# Substitutions in a nanobody against a DUF3224 domain-containing protein

The target is a DUF3224 domain-containing protein from Gammaproteobacteria.

Target sequence: MNKYTGSFDITLTPCKSDVVEAGRMIIEKHYKGDLQGIGRGQMLSSRSHTEGSAGYVAIETFEGSLHGKMGTFTLLHKGIMNRGDKTLKITIVPDSGSGELTGIIGNMTIDIAEDVHYYDLMVEL

Starting nanobody, numbered sequentially along the chain: EVQLVESGGGLVQAGGSLRLSCAASGSDIDIHATGWYRQAPGKQRVVVASIFFLGVTSYSNSVKGRFTISRDNAKNTVYLQMNSLKPEDTAVYYCWLKKTFDERYWGQGTQVTVSS

The predicted pose of the binder on its target:
Amino acid sequence: MNKYTGSFDITLTPCKSDVVEAGRMIIEKHYKGDLQGIGRGQMLSSRSHTEGSAGYVAIETFEGSLHGKMGTFTLLHKGIMNRGDKTLKITIVPDSGSGELTGIIGNMTIDIAEDVHYYDLMVEL
Amino acid sequence: EVQLVESGGGLVQAGGSLRLSCAASGSDIDIHATGWYRQAPGKQRVVVASIFFLGVTSYSNSVKGRFTISRDNAKNTVYLQMNSLKPEDTAVYYCWLKKTFDERYWGQGTQVTVSS
């Protein structure tokens, strides 16, 4: 697997008036570094009464380039926060790659330092 | 219009404590990233602490273990508890809120002065 790195900015927009309330947010990410492009998707989330305890799932589709190769792929997120301890599992949805990214498989990790979201993308192409 | 109003700054002896408050209006703090930056005399504005949508916090290395960020979503207010203050913590402290990737809002700042 090859490791690709960079950072992103994220905007979350709340969705209201759902028939069943599920903490739904529209996701827009702007990727910099080895990924250059836009991630767009949605999350469902739940926060408990204890600060720092929450869960989320998300589907996010990236469109742009990976180290010069143009295409799209989709990420599946599962996040668990347990009183401030986070466990994130972010995986490329099988066969979601298009263009020059056709056949992409892998996973992403995210780290937050000094209010910046950094990613490591581990892929086979 | 998003407005952020800091309070709680002042003069304090080294080793002392202060609690800063940031009251937000025009946007909800519980769905956005918020936090604190500081600017020491003659220096660039640097990050101090951040709190994100689902309650994850992040601190600069210089304040870890001494400062605590928290929020009261019912009061739409973010706090910075500053303990074991050092003269190096002297700065103007700015509250911020990031509504979208293009919209970051700043307060006017509150002065913290730590005397030796």

All structures and binding changes described here are computational predictions, not experimental observations.

## 1. V56P and R104K

Together, V56P in CDR2 and R104K in CDR3 are predicted to be harmful. In the starting design, Val56 rests on target Met81 and Arg104 forms a salt bridge with target Asp115. The mutant cannot be placed reliably, so its contacts are unknown.

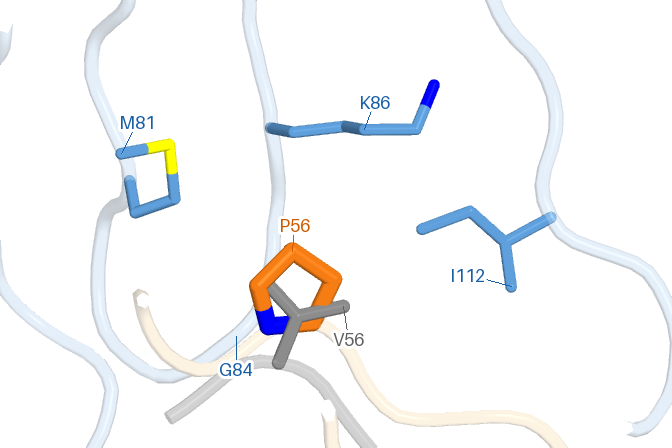
V56P near target Met81, Gly84, Lys86 and Ile112, with the old side chain gray, the new one orange and target residues blue. These views use one predicted model apiece and draw its polar contacts as dashes; the description keeps to bonds found in a majority of the models.

## 2. V56P

With V56P alone, computed binding goes down. Proline touches target Met81 as valine does, so the contacts do not explain the loss.

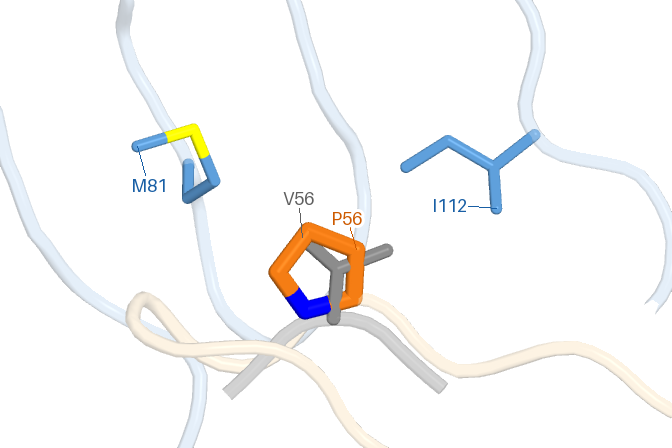
V56P beside target Met81 and Ile112.

## 3. W96F and F101I

The CDR3 substitutions W96F and F101I make the nanobody less likely to bind, by the model. Phe96 preserves the tryptophan's contact with target Asp115. Ile101 still meets target Asp9 and His30 but lacks the phenylalanine's packing against Glu28 and backbone hydrogen bond to Thr11. These losses may matter, although neither substitution is tested separately.

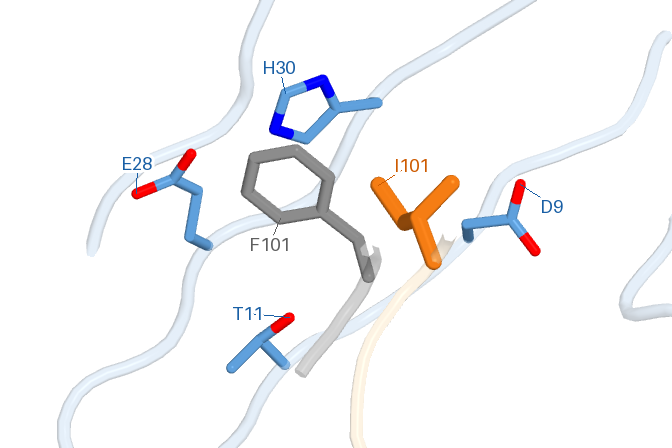
F101I with target Asp9, Thr11, Glu28 and His30.

## 4. D30E and L54W

Combining D30E in CDR1 with L54W in CDR2 lowers computed binding. Binder Asp30 originally holds target Arg47 through a salt bridge, packing and a backbone hydrogen bond, while binder Leu54 lies among target Arg47, Ala54, Tyr56 and Met81. The larger replacements could crowd this region, but there is no dependable model of the complex to check.

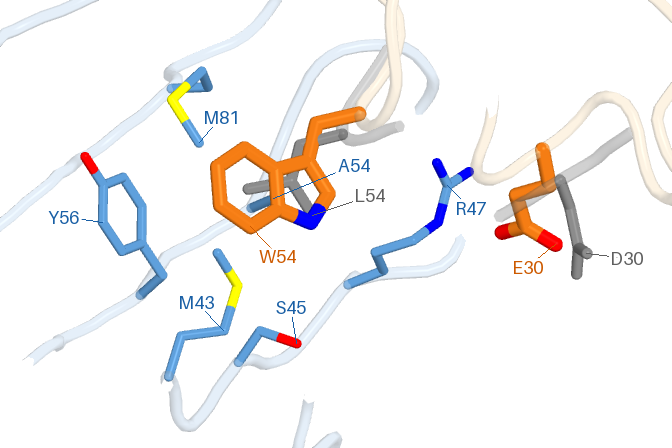
L54W and D30E near target Arg47, Ala54, Tyr56 and Met81.

## 5. I31V and R104K

The pair I31V and R104K is predicted to be harmless, but brings no gain and is not kept. In CDR1, the smaller Val31 still reaches target Pro14 and Met25, and in CDR3, Lys104 maintains the salt bridge to target Asp115. Elsewhere, binder Phe53 gains packing against target Arg47, while framework Tyr37 loses its packing against target Asp115.

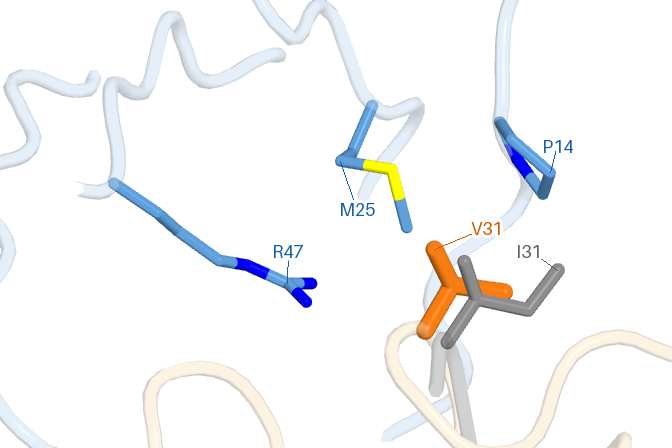
I31V with target Pro14, Met25 and Arg47.

## 6. T100S

T100S in CDR3 leaves computed binding about the same and is not adopted here. Both threonine and serine contact target Thr11, suggesting that the threonine methyl group adds little in this setting.

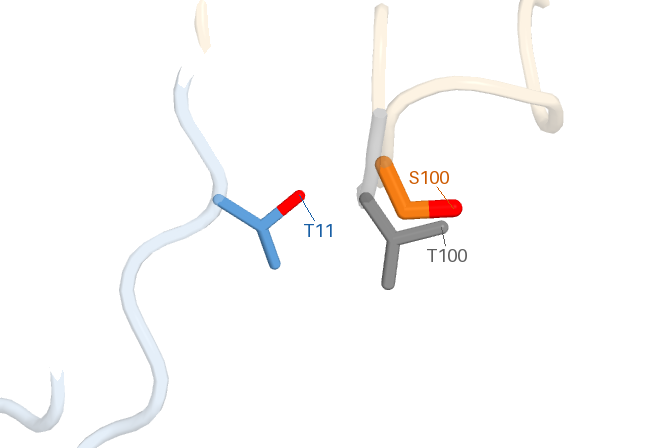
T100S next to target Thr11.

## 7. R104K

By itself, R104K is predicted to be harmless. Lysine pairs with target Asp115 as arginine does, so either positive side chain appears to serve. With no improvement, Arg104 stays.

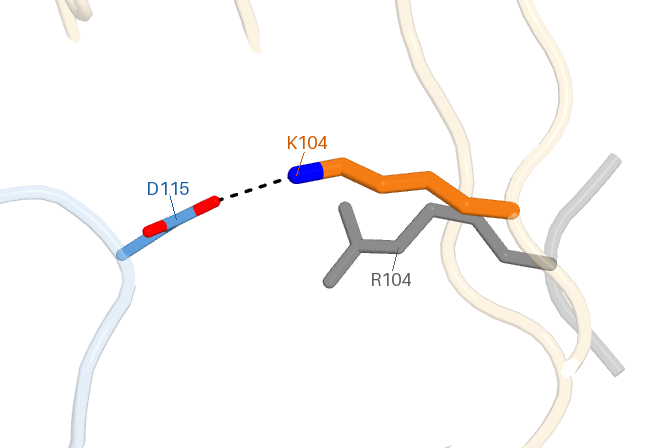
R104K next to target Asp115.

## 8. F52V and R104G

With F52V and R104G, computed binding goes down sharply, and the model finds no convincing arrangement of the complex. Phe52 in CDR2 originally lies against target Ile112, Asp115 and His117. Valine offers much less surface, and glycine cannot replace the salt bridge from binder Arg104 to target Asp115. Either loss could be responsible.

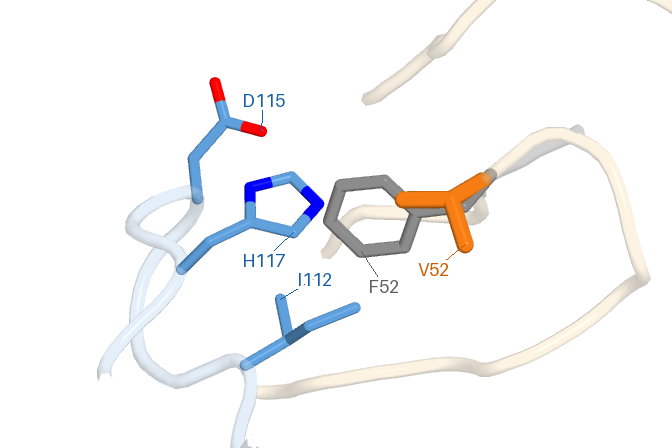
F52V with target Ile112, Asp115 and His117.

## 9. A33L and V56P

The mutant carrying A33L and V56P is far more likely to bind, by the model, and becomes the best design so far. Ala33 in CDR1 has no stable target contact, whereas Leu33 reaches target Ile112 and Asp115. Binder position 56 moves from target Met81 to Ile112, which binder Ser58 now also touches, and binder Phe52 gains target Ile10 and Leu12. The backbone hydrogen bond from binder Asp30 to target Arg47 is lost, as is the salt bridge from framework Arg71 to target Glu51.

Since V56P alone is predicted to be harmful, adding leucine makes the difference, plausibly by filling space beside the hydrophobic target Ile112. Whether proline helps once leucine is present is untested. Both are carried forward.

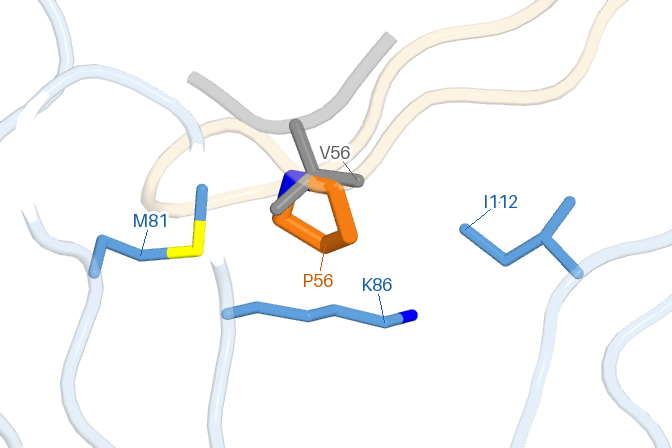
V56P with target Met81, Lys86 and Ile112.

## 10. F53W

Against the new best design so far, F53W in CDR2 is predicted to be harmful. Tryptophan retains the phenylalanine's contacts with target Leu12, Met25, Met43 and Ser45 and adds a backbone hydrogen bond to Arg47. However, neighboring binder Leu54 loses target Ser45, so the larger ring may disturb the loop's fit.

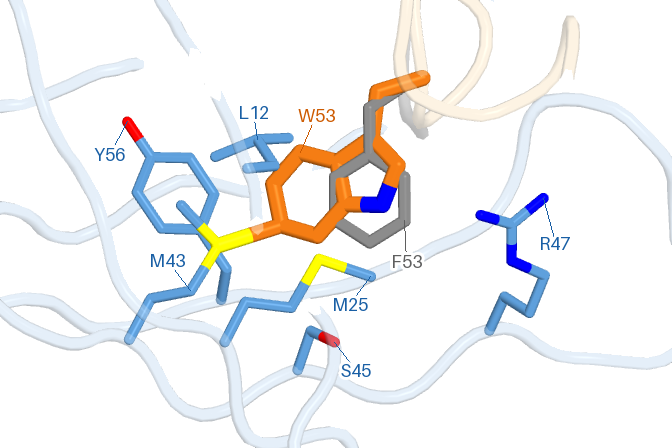
F53W among target Leu12, Met25, Met43, Ser45 and Arg47.

## 11. L54Q

L54Q causes a large drop in computed binding. Leucine sits against target Ser45, Arg47, Ala54 and Tyr56, while the mutant's placement is uncertain. A polar amide is probably a poor match for the methyl group and aromatic ring in this patch.

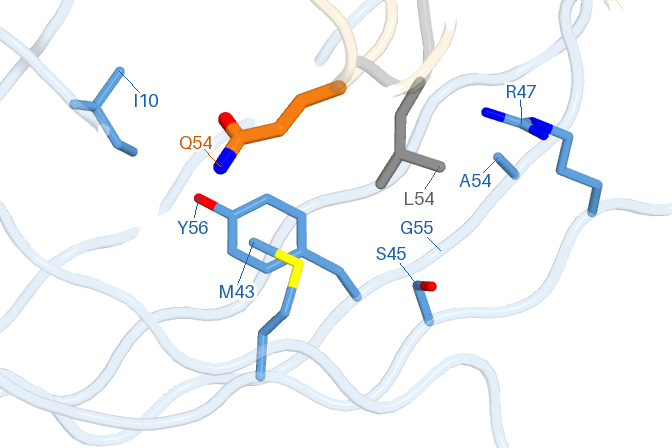
L54Q overlaid on the earlier design's pose, near target Ser45, Arg47, Ala54 and Tyr56.

## 12. L33V and K98R

Together, L33V and K98R are predicted to be very harmful. The shorter Val33 loses target Ile112 and Asp115 and only grazes His117. In CDR3, Arg98 trades the lysine's salt bridge with target Asp9 for one with Asp115, plus a hydrogen bond to that residue's backbone.

Binder Pro56 returns to target Met81, and binder Asp30 regains its backbone hydrogen bond and packing with target Arg47. Binder Phe52 loses target Ile10 and Leu12, and binder Leu54 loses target Ser45. This resembles the starting interface, suggesting that leucine's reach supports the newer arrangement, although K98R may share the blame.

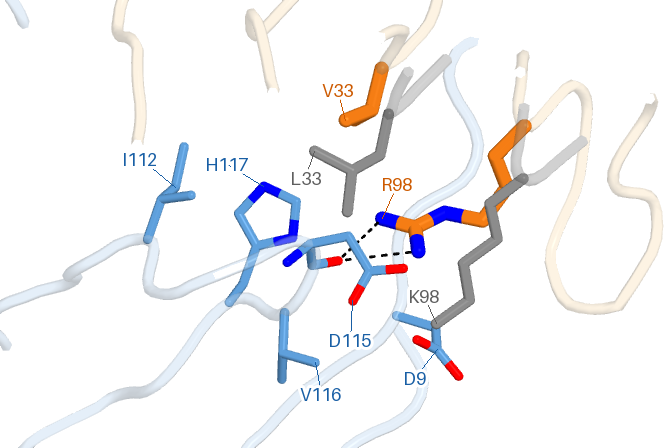
L33V and K98R with target Asp9, Ile112, Asp115 and His117.

## 13. K98Y

By the model, K98Y leaves the nanobody much less likely to bind. A neutral, bulky tyrosine cannot reproduce the lysine's salt bridge to target Asp9. Charge or shape could account for the result, but the mutant yields no trustworthy bound structure.

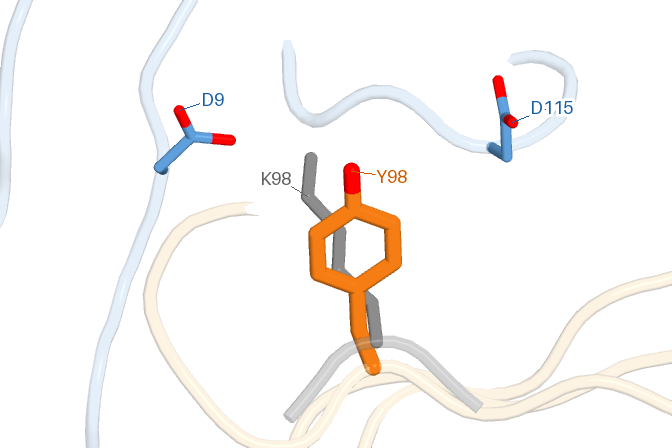
K98Y overlaid on the earlier design's pose, with target Asp9 and Asp115.

## 14. F52I and F53L

When F52I and F53L are combined, computed binding falls steeply and the binding orientation is unresolved. In the best design so far, Phe52 covers target Ile10, Leu12 and His117, and binder Phe53 covers target Leu12, Met25, Met43 and Ser45. Both replacements remain hydrophobic, so the size or flat shape of at least one ring probably matters.

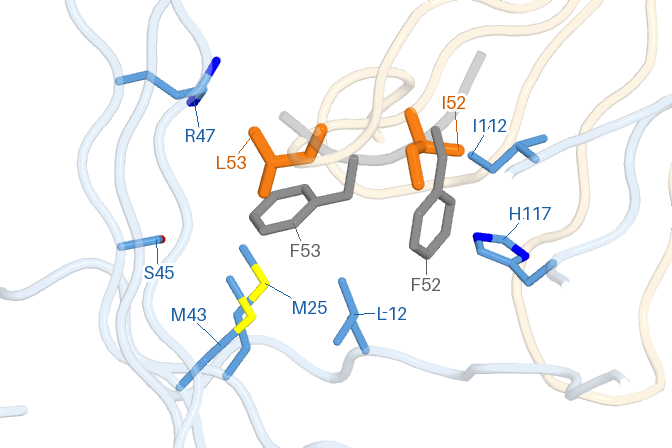
F52I and F53L near target Leu12, Met25, Met43 and His117.

## 15. T100S

In the design containing Leu33 and Pro56, T100S is predicted to be helpful, and it joins the best design so far. Threonine only brushes target Thr11, and serine makes similarly faint contact with target Asp9. These contacts do not explain the gain. The same substitution is neutral in mutant 6, so its effect appears to depend on the surrounding interface.

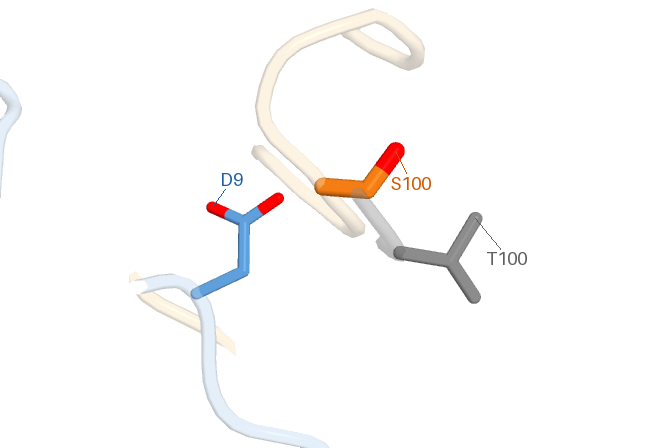
T100S near target Asp9, with the previous binder overlaid on the new pose.

## 16. D30Q

D30Q brings computed binding down. The salt bridge to target Arg47 becomes a hydrogen bond from a neutral amide, suggesting that the negative charge is useful. Packing is also lost between binder Pro56 and target Ile112, and between binder Arg104 and target Asp115.

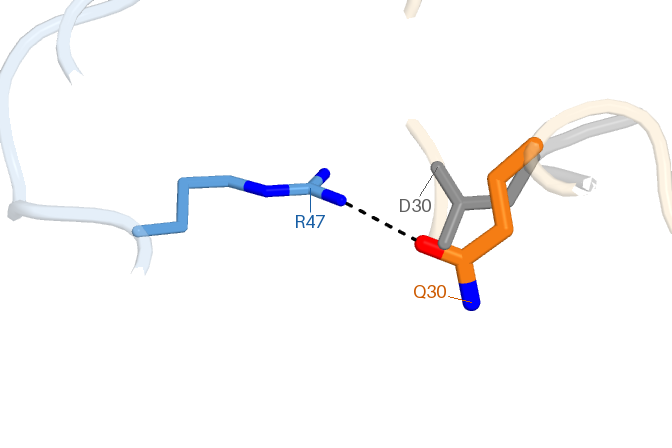
D30Q next to target Arg47.

## 17. L33Y and F101N

The combination of L33Y and F101N is predicted to be strongly harmful. Tyr33 hydrogen-bonds to target Asp115 in place of the leucine's packing against Ile112 and Asp115. Binder Phe101 lies along target Ser7, Phe8, Asp9 and Lys32, with a backbone hydrogen bond to Asp9, whereas asparagine makes no lasting contact. Lost nonpolar surface at either position could explain the decline.

Binder Tyr37 and Arg104 also stop packing against target Asp115, while binder Pro56 and Arg71 regain, respectively, contact with target Met81 and the salt bridge to target Glu51.

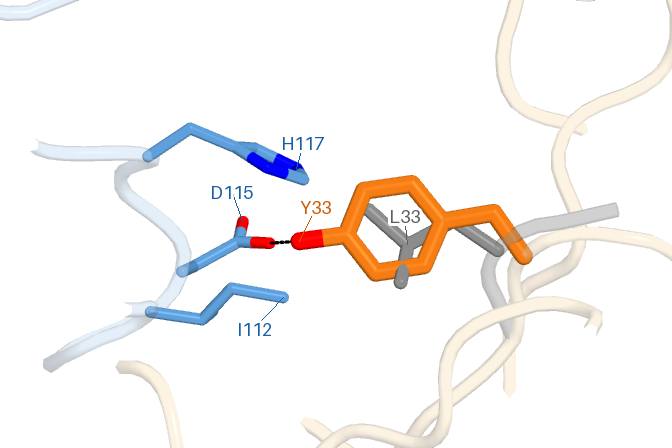
L33Y near target Ile112, Asp115 and His117, with the previous binder overlaid on the new pose.

## 18. L54G and F101Y

With L54G and F101Y, the nanobody is far less likely to bind, by the model. Glycine removes the side chain that meets target Ser45, Ala54, Tyr56 and Met81, and tyrosine adds a hydroxyl to the ring beside target Phe8 and Lys32. Losing leucine is a plausible cause given L54Q, but the two effects are not separated and the mutant has no reliable placement.

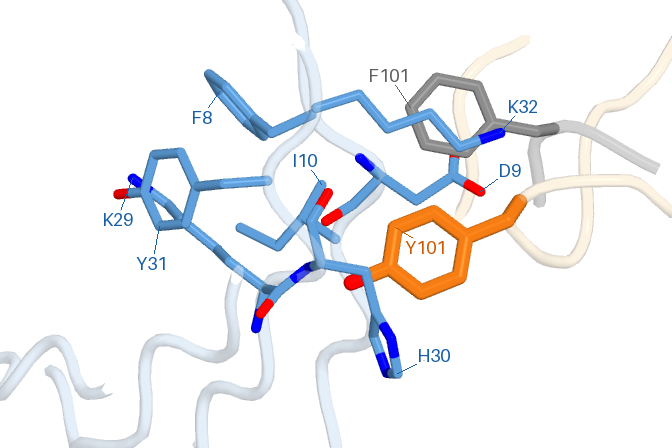
F101Y overlaid on the earlier design's pose, near target Phe8, Asp9, His30 and Lys32.

## The final design and what the target favors

The best design overall is mutant 15, which carries A33L, V56P and T100S. Its computed binding is far better than that of the starting nanobody, and its interface is predicted with confidence.

Final sequence: EVQLVESGGGLVQAGGSLRLSCAASGSDIDIHLTGWYRQAPGKQRVVVASIFFLGPTSYSNSVKGRFTISRDNAKNTVYLQMNSLKPEDTAVYYCWLKKSFDERYWGQGTQVTVSS

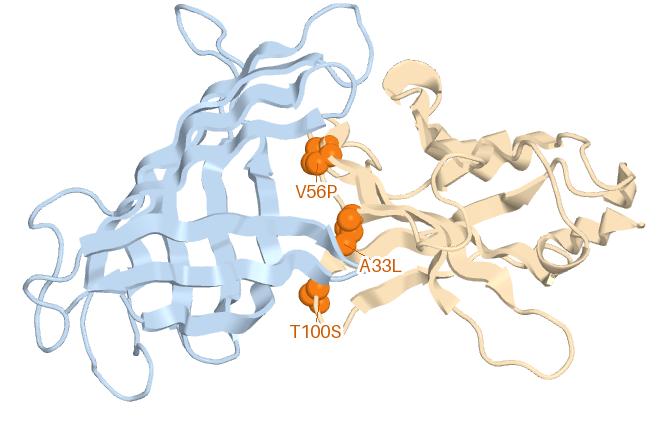
The final complex, with the target pale blue, the binder pale orange and side chains that differ from the start as orange spheres.

The predictions favor a hydrophobic center with specific side-chain shapes. On the binder, this means leucine at 33, accompanied by proline at 56, against target Ile112; phenylalanines at 52 and 53 over target Ile10, Leu12, Met25 and Met43; and leucine at 54 beside target Ala54 and Tyr56. In CDR3, they favor phenylalanine at 101 along target Ser7 to Asp9 and, in this arrangement, serine at 100.

Around that center, they favor complementary charges. Binder Asp30 pairs with target Arg47, and binder Arg104 with target Asp115, although lysine serves about equally well in the starting design. Binder Tyr37, Trp96 and Lys98 also gather at target Asp115, with the lysine bonding to its backbone in the final model.

The predictions argue against tryptophan at binder position 53, glutamine at 30 or 54, tyrosine at 98, and proline at 56 without Leu33. Replacing binder Leu33, Phe52 or Phe101 also looks unfavorable, although that evidence comes only from paired substitutions.